The surface this antibody Fv covers on its target, a TfoX/Sxy family protein from Chloroflexota, is built from helices and loops. It runs from a patch rich in lysine and arginine, across nonpolar and aromatic side chains, to a loop bearing aspartates.

Target sequence: MRGDLVKLRNIGAKSAAKLADIGVTSSSQLAEMGAVEAYRRLRSQRDVNIAMLWALQGALLDLPWYDLPPDIKQALLDELAEQPSAPDAQF

Starting Fv: VH: DVQLVESGGGLVQPGGSRKLSCAASGFTFSDHDMHWVRQAPEKGLEWVAYIRRDGSIKYYADTVKGRFTISRDNPKNTLFLQMTSLRSEDTAMYYCARLVPDDDIPYLLRLVWGAGTTVTVSS VL: DIQLTQSPASLAVSLGQRVTISCRASESVTEYGLSYLQWYQQKPGQPPKLLIYAASNLESGVPARFSGSGSGTDFSLNIHPVEEDDIAMYFCQQERNGRLTFGGGTKLEIK

The two are predicted to dock like this:
Amino acid sequence: MRGDLVKLRNIGAKSAAKLADIGVTSSSQLAEMGAVEAYRRLRSQRDVNIAMLWALQGALLDLPWYDLPPDIKQALLDELAEQPSAPDAQF
Amino acid sequence: DVQLVESGGGLVQPGGSRKLSCAASGFTFSDHDMHWVRQAPEKGLEWVAYIRRDGSIKYYADTVKGRFTISRDNPKNTLFLQMTSLRSEDTAMYYCARLVPDDDIPYLLRLVWGAGTTVTVSS
Amino acid sequence: DIQLTQSPASLAVSLGQRVTISCRASESVTEYGLSYLQWYQQKPGQPPKLLIYAASNLESGVPARFSGSGSGTDFSLNIHPVEEDDIAMYFCQQERNGRLTFGGGTKLEIK
């Protein structure tokens, strides 16, 4: 199945290639993984900023990254905070 | 190769109406959200209206809400601004524009503009 | 809407001098270190040209004598050294929450 990521809002060719590196090559795979988990995986491999999280969720909602509603931004941040990598940190 | 060409401006009396058009070429028009932005003589720029690429969502500046309507005809690659109840403070150069995120860095935004069309509201 | 106030409204400087233009926002345009603020240059009869994005990042092809700084509500555009080609209008622009607003502009002239 050919990836259709570059047809999503906020996602260009370079961003699509970055998503492919984490195993996301289609819009359905991005939707299944969700924006927060995709952002975590991108962040673990490279220096991305919070605008990438907005962009990924906007891609799923067909909204420009800069027009993501504040309540959605807060929900994403709450989800990001709830999934710690705690076992590794002790050790 | 990318072009945005506005038309439909001119002189109009207060209370009058005017419909602006923007012809797009050199890109896939239906993939892009579009904006109208205006610049009054010797003043700064003012955002006027927004329309989603599929036309499903529209936003307006408070200064024009209820008087202006943005629309698009994607098969014809054309953006429109229907203006009614025009006032002297609506006198400006009107630009159609698109805000283009970078392929890699989404917060790098480029505002891509047409040449503009002038609307003059004078009694 | 977030209001952007620029100062000064105009200035004239000699070639080689430093210019600093201020942009103040009525509320923060910064979230988690990301500033939704750009600087544009507009020469007469031309559309605006992007100089600085996200407060401090230089657009490709823009000379290094332009720089931007600031966060929250206070931002600056710096030009040093000023060259004759810099005669233009400069304005800031923000897009936080999807509502584009622009500063009133600063006219730069060379003495």

Numbering is sequential along each chain. Binder residues are marked VH or VL, and unmarked residues belong to the target. At the start, CDR-H3 reaches from K14 and K18 to W65 and Y66, the other VH loops meet R9 and D62, and VL covers I50, W54, Y66, K73 and L77. All structures here are computed, and computation, rather than experiment, decides whether a replacement strengthens binding, weakens it or leaves it alone. Each variant is built on the incumbent, the best design so far, and compared with it.

What do VH D104E, VL E31Y and VL E95I do to the starting design?

Result: Computed binding is about the same, and the incumbent stays. The longer acid at VH 104 keeps the salt bridge to K18, and VL I95 lies against Y66 as the glutamate did. VL Y31 gives up the salt bridge to K73, with no net cost in this combination.

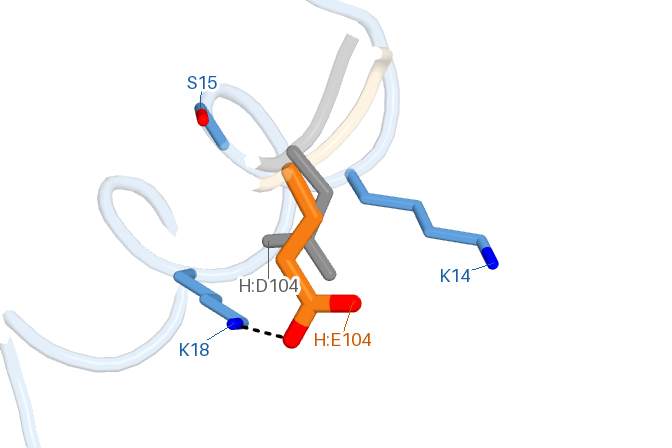
VH D104E, with the old side chain in gray, the new one in orange and target K14, S15 and K18 in blue. These views use one predicted model apiece and draw its polar contacts as dashes; some don't hold up in repeat predictions, and the text doesn't count them.

How does a variant with VH H35Y, R52L and Y59F compare?

Result: It ranks about level and is not kept. VH L52 removes a positive charge near R9 and rests on P64, but loses a hydrogen bond to the D62 backbone. VH F59 settles against D67, while VH 35 has no lasting contact either way. Gains and losses may cancel.

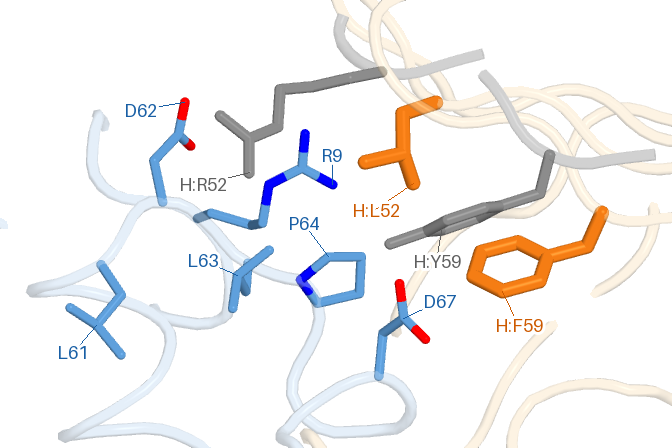
VH R52L and Y59F near target R9, D62, P64 and D67.

What follows from VH P101Y with VH L109N?

Result: Predicted affinity is higher, and this becomes the incumbent. Where proline had no stable contact, VH Y101 lies against N10 and hydrogen-bonds to its backbone. VH N109 touches W65 and Y66 as leucine did, and VH Y50 gains a hydrogen bond to Y66. The added contacts plausibly help, though neither replacement is tested alone.

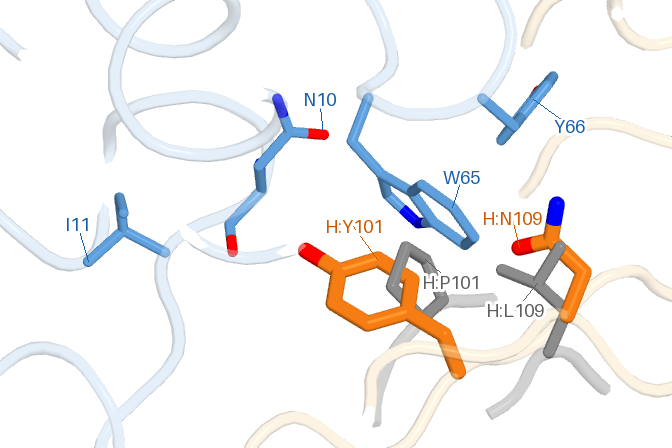
VH L109N and P101Y with target N10, I11, W65 and Y66.

How does VH L99I fare by itself?

Result: The variant ranks far lower and is dropped. VH L99 rests against Y66, but with isoleucine the model cannot place the Fv reliably, so no new contacts are available to explain the fall.

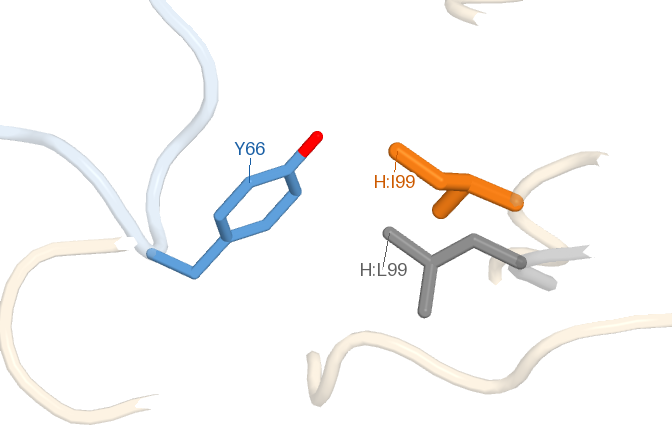
VH L99I beside target Y66.

What about VH L99V combined with VL Y32F and VL Y36L?

Result: By the model, this variant is far less likely to bind. In the incumbent, VH L99 meets Y66, VL Y32 covers I50 and L77, and VL Y36 hydrogen-bonds to W54. A leucine side chain cannot make that bond, but no dependable complex emerges to show which replacement matters.

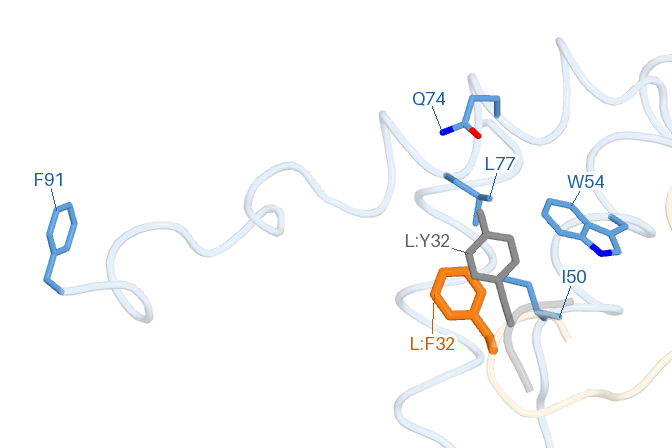
VL Y32F among target I50, W54 and L77.

Where do VH I105D, P106Q and L108A leave the design?

Result: Computed binding goes up, and all three are carried forward. VH I105 had no settled partner, whereas aspartate forms a salt bridge with K18, fits against R46 and V48, and pairs its backbone with that of N49. VH Q106 hydrogen-bonds to the D47 backbone, where proline only grazed N49. VH 108 still just brushes W65. Together the replacements appear to fit the loop to this polar, basic edge.

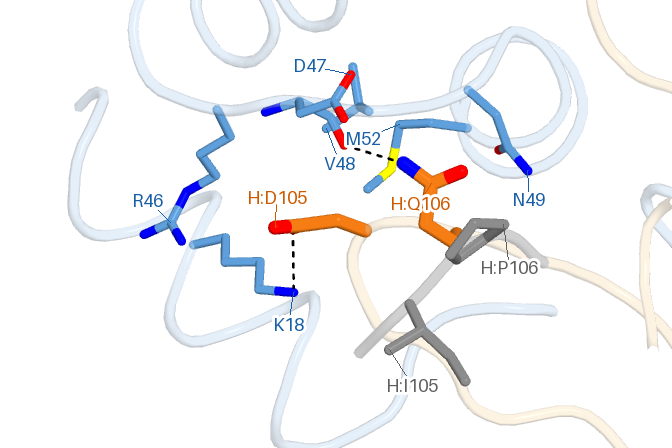
VH I105D and P106Q with target K18, R46, D47, V48 and N49.

What is the effect of VH D105L, VL Y32I and VL G98M?

Result: Predicted affinity is far lower, so the incumbent stands. VH L105 loses the aspartate's contacts, including the K18 salt bridge, and VH D102 parts from K14. VL I32 still covers I50 and L77, and VL M98 reaches Y66 and D67, which leaves lost charge pairing as the likeliest cause.

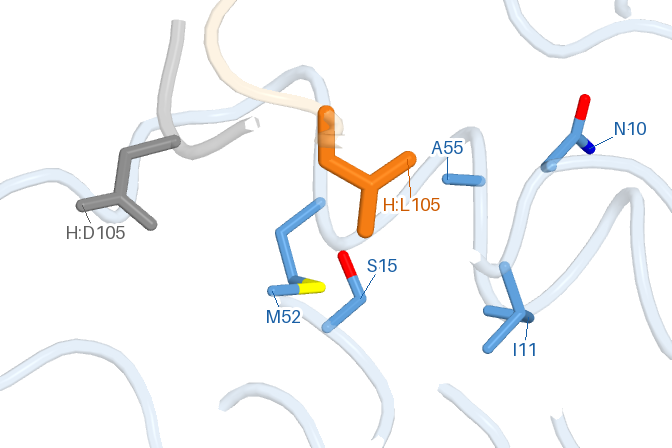
VH D105L, with the old binder laid onto the new pose, near target N10, S15, M52 and A55.

How does VL G98L compare on its own?

Result: Computed binding is essentially unchanged, and glycine stays. Leucine lies against Y66 and D67, where glycine hardly reached Y66, but the salt bridges from VH D33 to R9 and VH R53 to D62 disappear. Bulk seems tolerated here without net benefit.

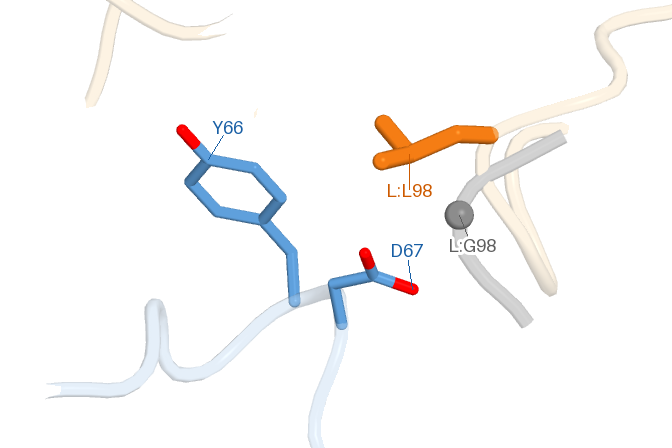
VL G98L beside target Y66 and D67.

What happens with VH Y50N and VH R53E?

Result: This pair ranks far lower. VH N50 loses the tyrosine's contact with Y66. Reversing the charge at VH 53 swaps a salt bridge to D62 for one to R9, while VH D33 loses its own to R9 and VH Y59 its hydrogen bond to D67. The new acid may simply displace an existing partner.

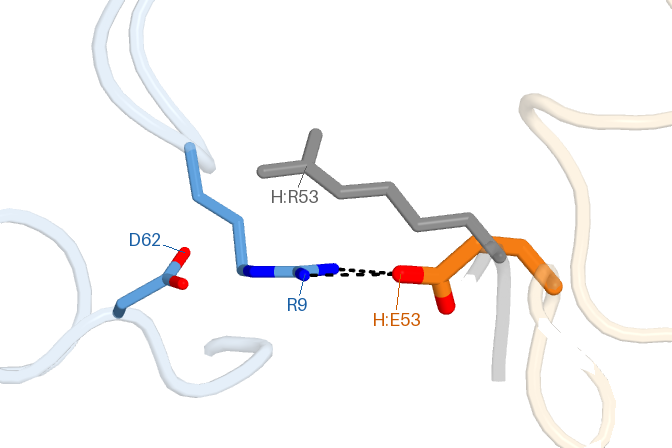
VH R53E with target R9 and D62.

What does VH L99I do in the present incumbent?

Result: Predicted affinity is higher, and the replacement is kept. Isoleucine sits against Y66 as leucine did, and VH Y50 eases away from that ring, so the contacts do not explain the gain. The same replacement ranked far lower before VH 105, 106 and 108 changed, showing that its computed effect depends on the surrounding loop.

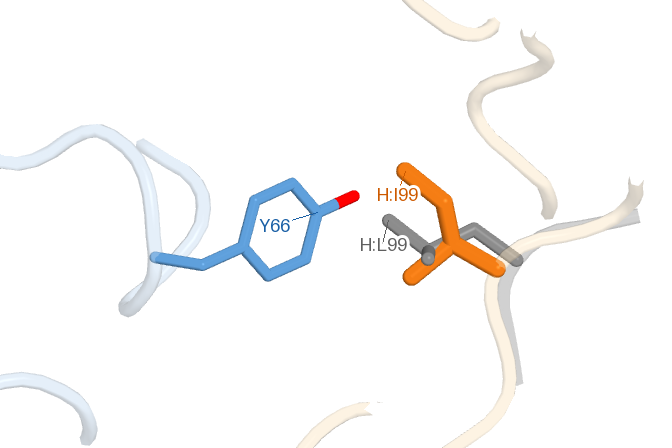
VH L99I next to target Y66.

How do VH D33T and VH Y107R fare together?

Result: Computed binding goes down sharply, and the model finds no trustworthy arrangement. VH D33 had paired with R9 and hydrogen-bonded to Y66. VH Y107 had lain on A51, M52, A55 and W65 while hydrogen-bonding to N10 and S15. Threonine lacks the charge to pair with R9, and arginine probably suits that largely nonpolar site poorly.

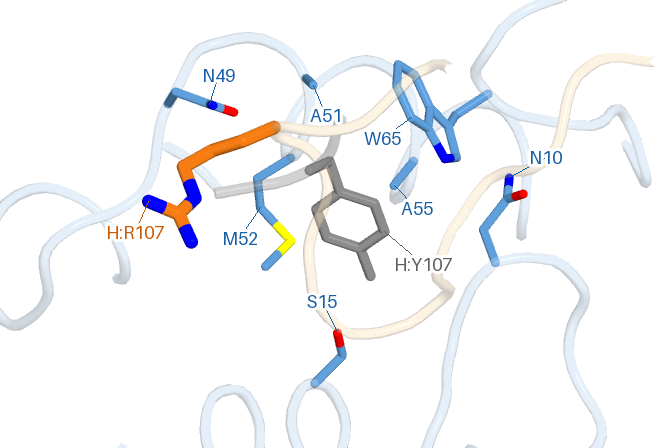
VH Y107R among target N10, S15, A51, M52, A55 and W65.

What comes of VH D105M, VH Y107M and VL Y32W?

Result: The model makes this variant much less likely to bind. VH M105 touches S15 and M52 instead of pairing with K18. VH M107 keeps A51 and W65 but none of the tyrosine's hydrogen bonds, while VL W32 still covers I50 and L77. Nonpolar contact apparently does not make up for the loop's polar links.

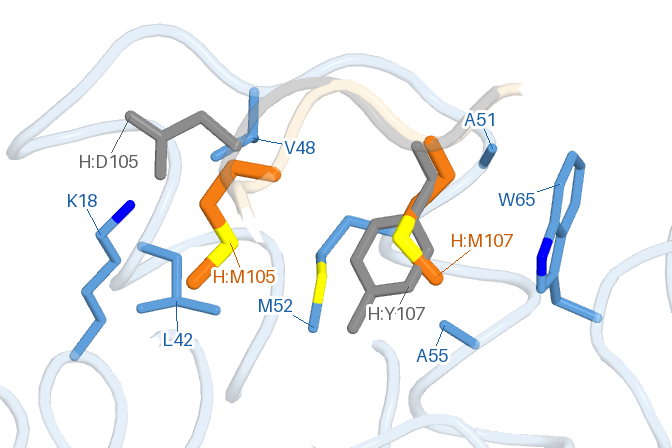
VH D105M and Y107M with target K18, V48, A51, M52 and W65.

Where does a variant with VH Y50H, Y101L and N109M rank?

Result: Far below the incumbent. VH H50 gains a hydrogen bond to D67, but VH Y59 loses its own. VH L101 retains N10 while leaving W65 and Y66, and VH M109 also leaves W65. Thinner coverage of these rings may contribute, as may the separation of VH D102 from K14.

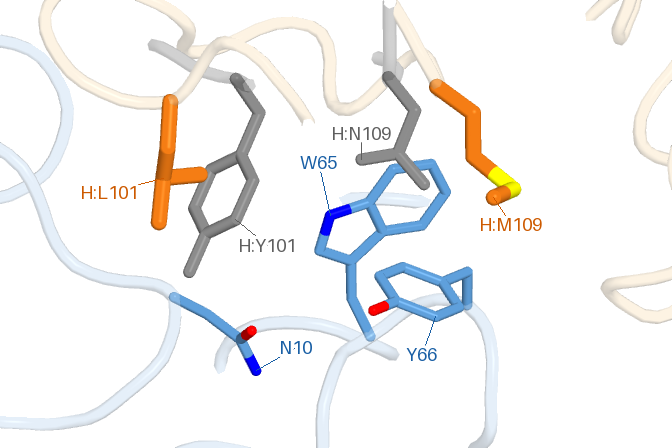
VH Y101L and N109M, with the old binder laid onto the new pose, beside target N10, W65 and Y66.

What if VH Y107M is paired with VL G98F?

Result: Predicted affinity is lower. Methionine here preserves the contacts with A51, M52, A55 and W65 and the backbone bond to N49, but not the hydrogen bonds to N10 and S15. VL F98 only skims Y66 and D67. This suggests that the tyrosine hydroxyl matters, although the variant does not isolate it.

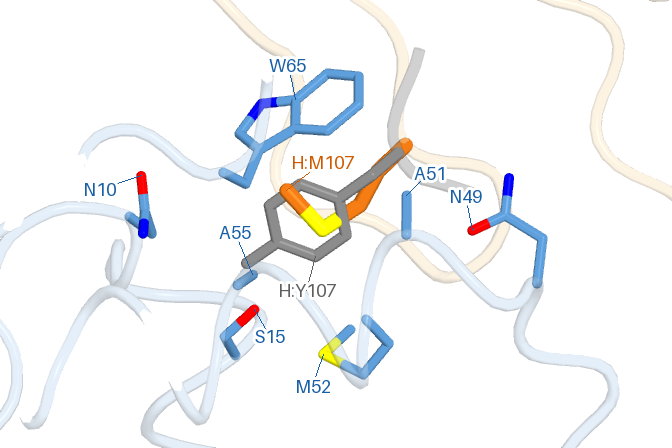
VH Y107M among target N10, S15, N49, M52 and W65.

How does the design respond to VL Y32G and VL Y36V?

Result: Its computed binding falls steeply. Glycine at VL 32 has no side chain to cover I50 and L77, and VL V36 touches W65 and Y66 but loses the hydrogen bond to W54. The Fv shifts on the target, suggesting that one or both tyrosines help to position it.

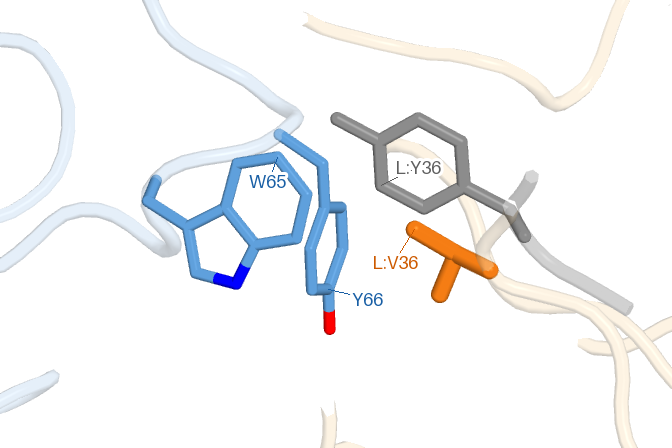
VL Y36V, with the old binder laid onto the new pose, near target W65 and Y66.

What does the single replacement VL E31I do?

Result: Predicted affinity is much lower. The salt bridge to K73 gives way to glancing contact with I50, W54 and L77, and VH D103 loses backbone bonds to A13 and S15. The acid seems valuable in this incumbent. However, VL E31Y earlier removed the same bridge without net cost, so the substitute or its context probably matters too.

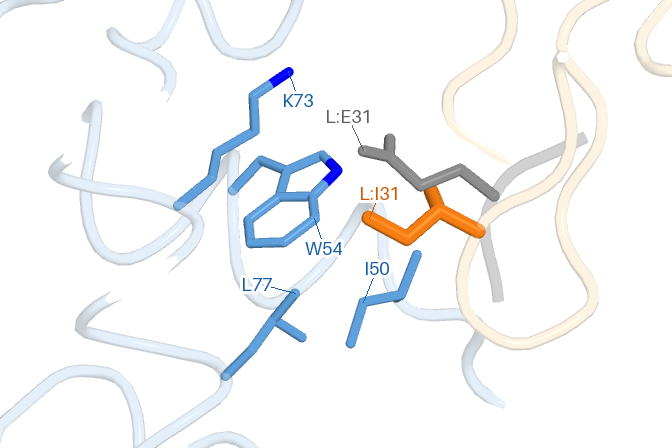
VL E31I with target I50, W54, K73 and L77.

How do VH Y101Q, VH D104F and VL L34N compare with the incumbent?

Result: The variant ranks lower. VH Q101 scarcely reaches the surface that tyrosine covered, and VH F104 forfeits the salt bridge to K18. VL N34 trades nonpolar contact with I50 and A51 for a hydrogen bond to N49, apparently too little to compensate.

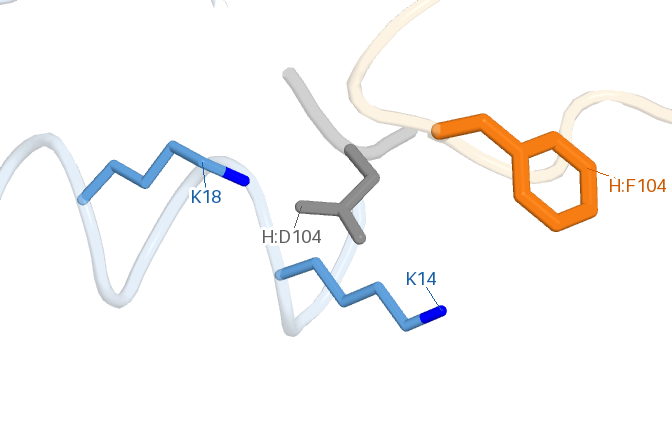
VH D104F beside target K14 and K18.

What is the outcome of VH D33N, D102K and Y107A?

Result: Binding is far less likely, by the model. VH N33 bonds to D67 instead of R9 and Y66, VH K102 loses K14, presumably repelled by it, and VH A107 keeps none of the tyrosine's contacts. The Fv shifts, and the loss cannot be assigned to any one replacement.

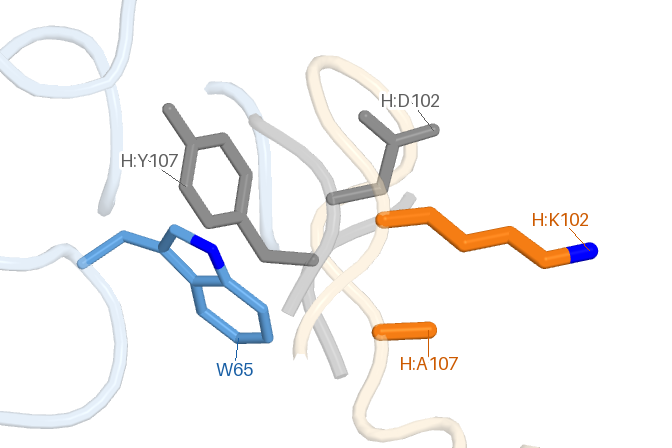
VH Y107A and D102K, with the old binder laid onto the new pose, shown with target W65.

The best design overall carries VH L99I, P101Y, I105D, P106Q, L108A and L109N, all in CDR-H3. It ranks far higher than the start, and its interface is predicted with confidence.

Final Fv: VH: DVQLVESGGGLVQPGGSRKLSCAASGFTFSDHDMHWVRQAPEKGLEWVAYIRRDGSIKYYADTVKGRFTISRDNPKNTLFLQMTSLRSEDTAMYYCARIVYDDDDQYANRLVWGAGTTVTVSS VL: DIQLTQSPASLAVSLGQRVTISCRASESVTEYGLSYLQWYQQKPGQPPKLLIYAASNLESGVPARFSGSGSGTDFSLNIHPVEEDDIAMYFCQQERNGRLTFGGGTKLEIK

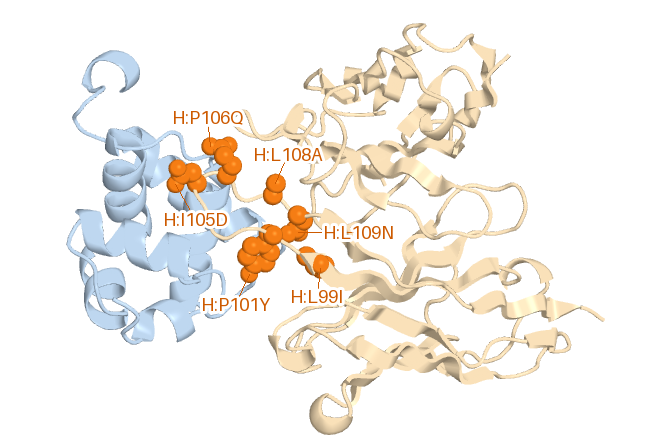
The final complex, with the target in pale blue, the binder in pale orange and side chains that differ from the start as orange spheres.

The predictions favor an acidic CDR-H3 facing the target's lysines: VH D102 pairs with K14, VH D104 and D105 pair with K18, and VH D103 hydrogen-bonds to the backbone from G12 to S15. They favor tyrosine at VH 107, with a ring for the nonpolar patch around M52 and a hydroxyl for N10 and S15. Around W65 and Y66, the preferred set is aromatic VH Y101, polar VH N109 and, only in the remodelled loop, VH I99.

On the flanks, the model prefers complementary charges, with VH D33 at R9, VH R53 at D62 and VL E31 at K73. It also prefers a bulky VL 32 over I50 and L77, and a hydrogen-bonding VL Y36 at W54. Many of these preferences are inferred from grouped replacements. Extra bulk at VL 98 brings no predicted gain, and the changes to avoid are nonpolar or basic substitutes for the interface acids and the loss of the tyrosines at VH 101, VH 107, VL 32 and VL 36.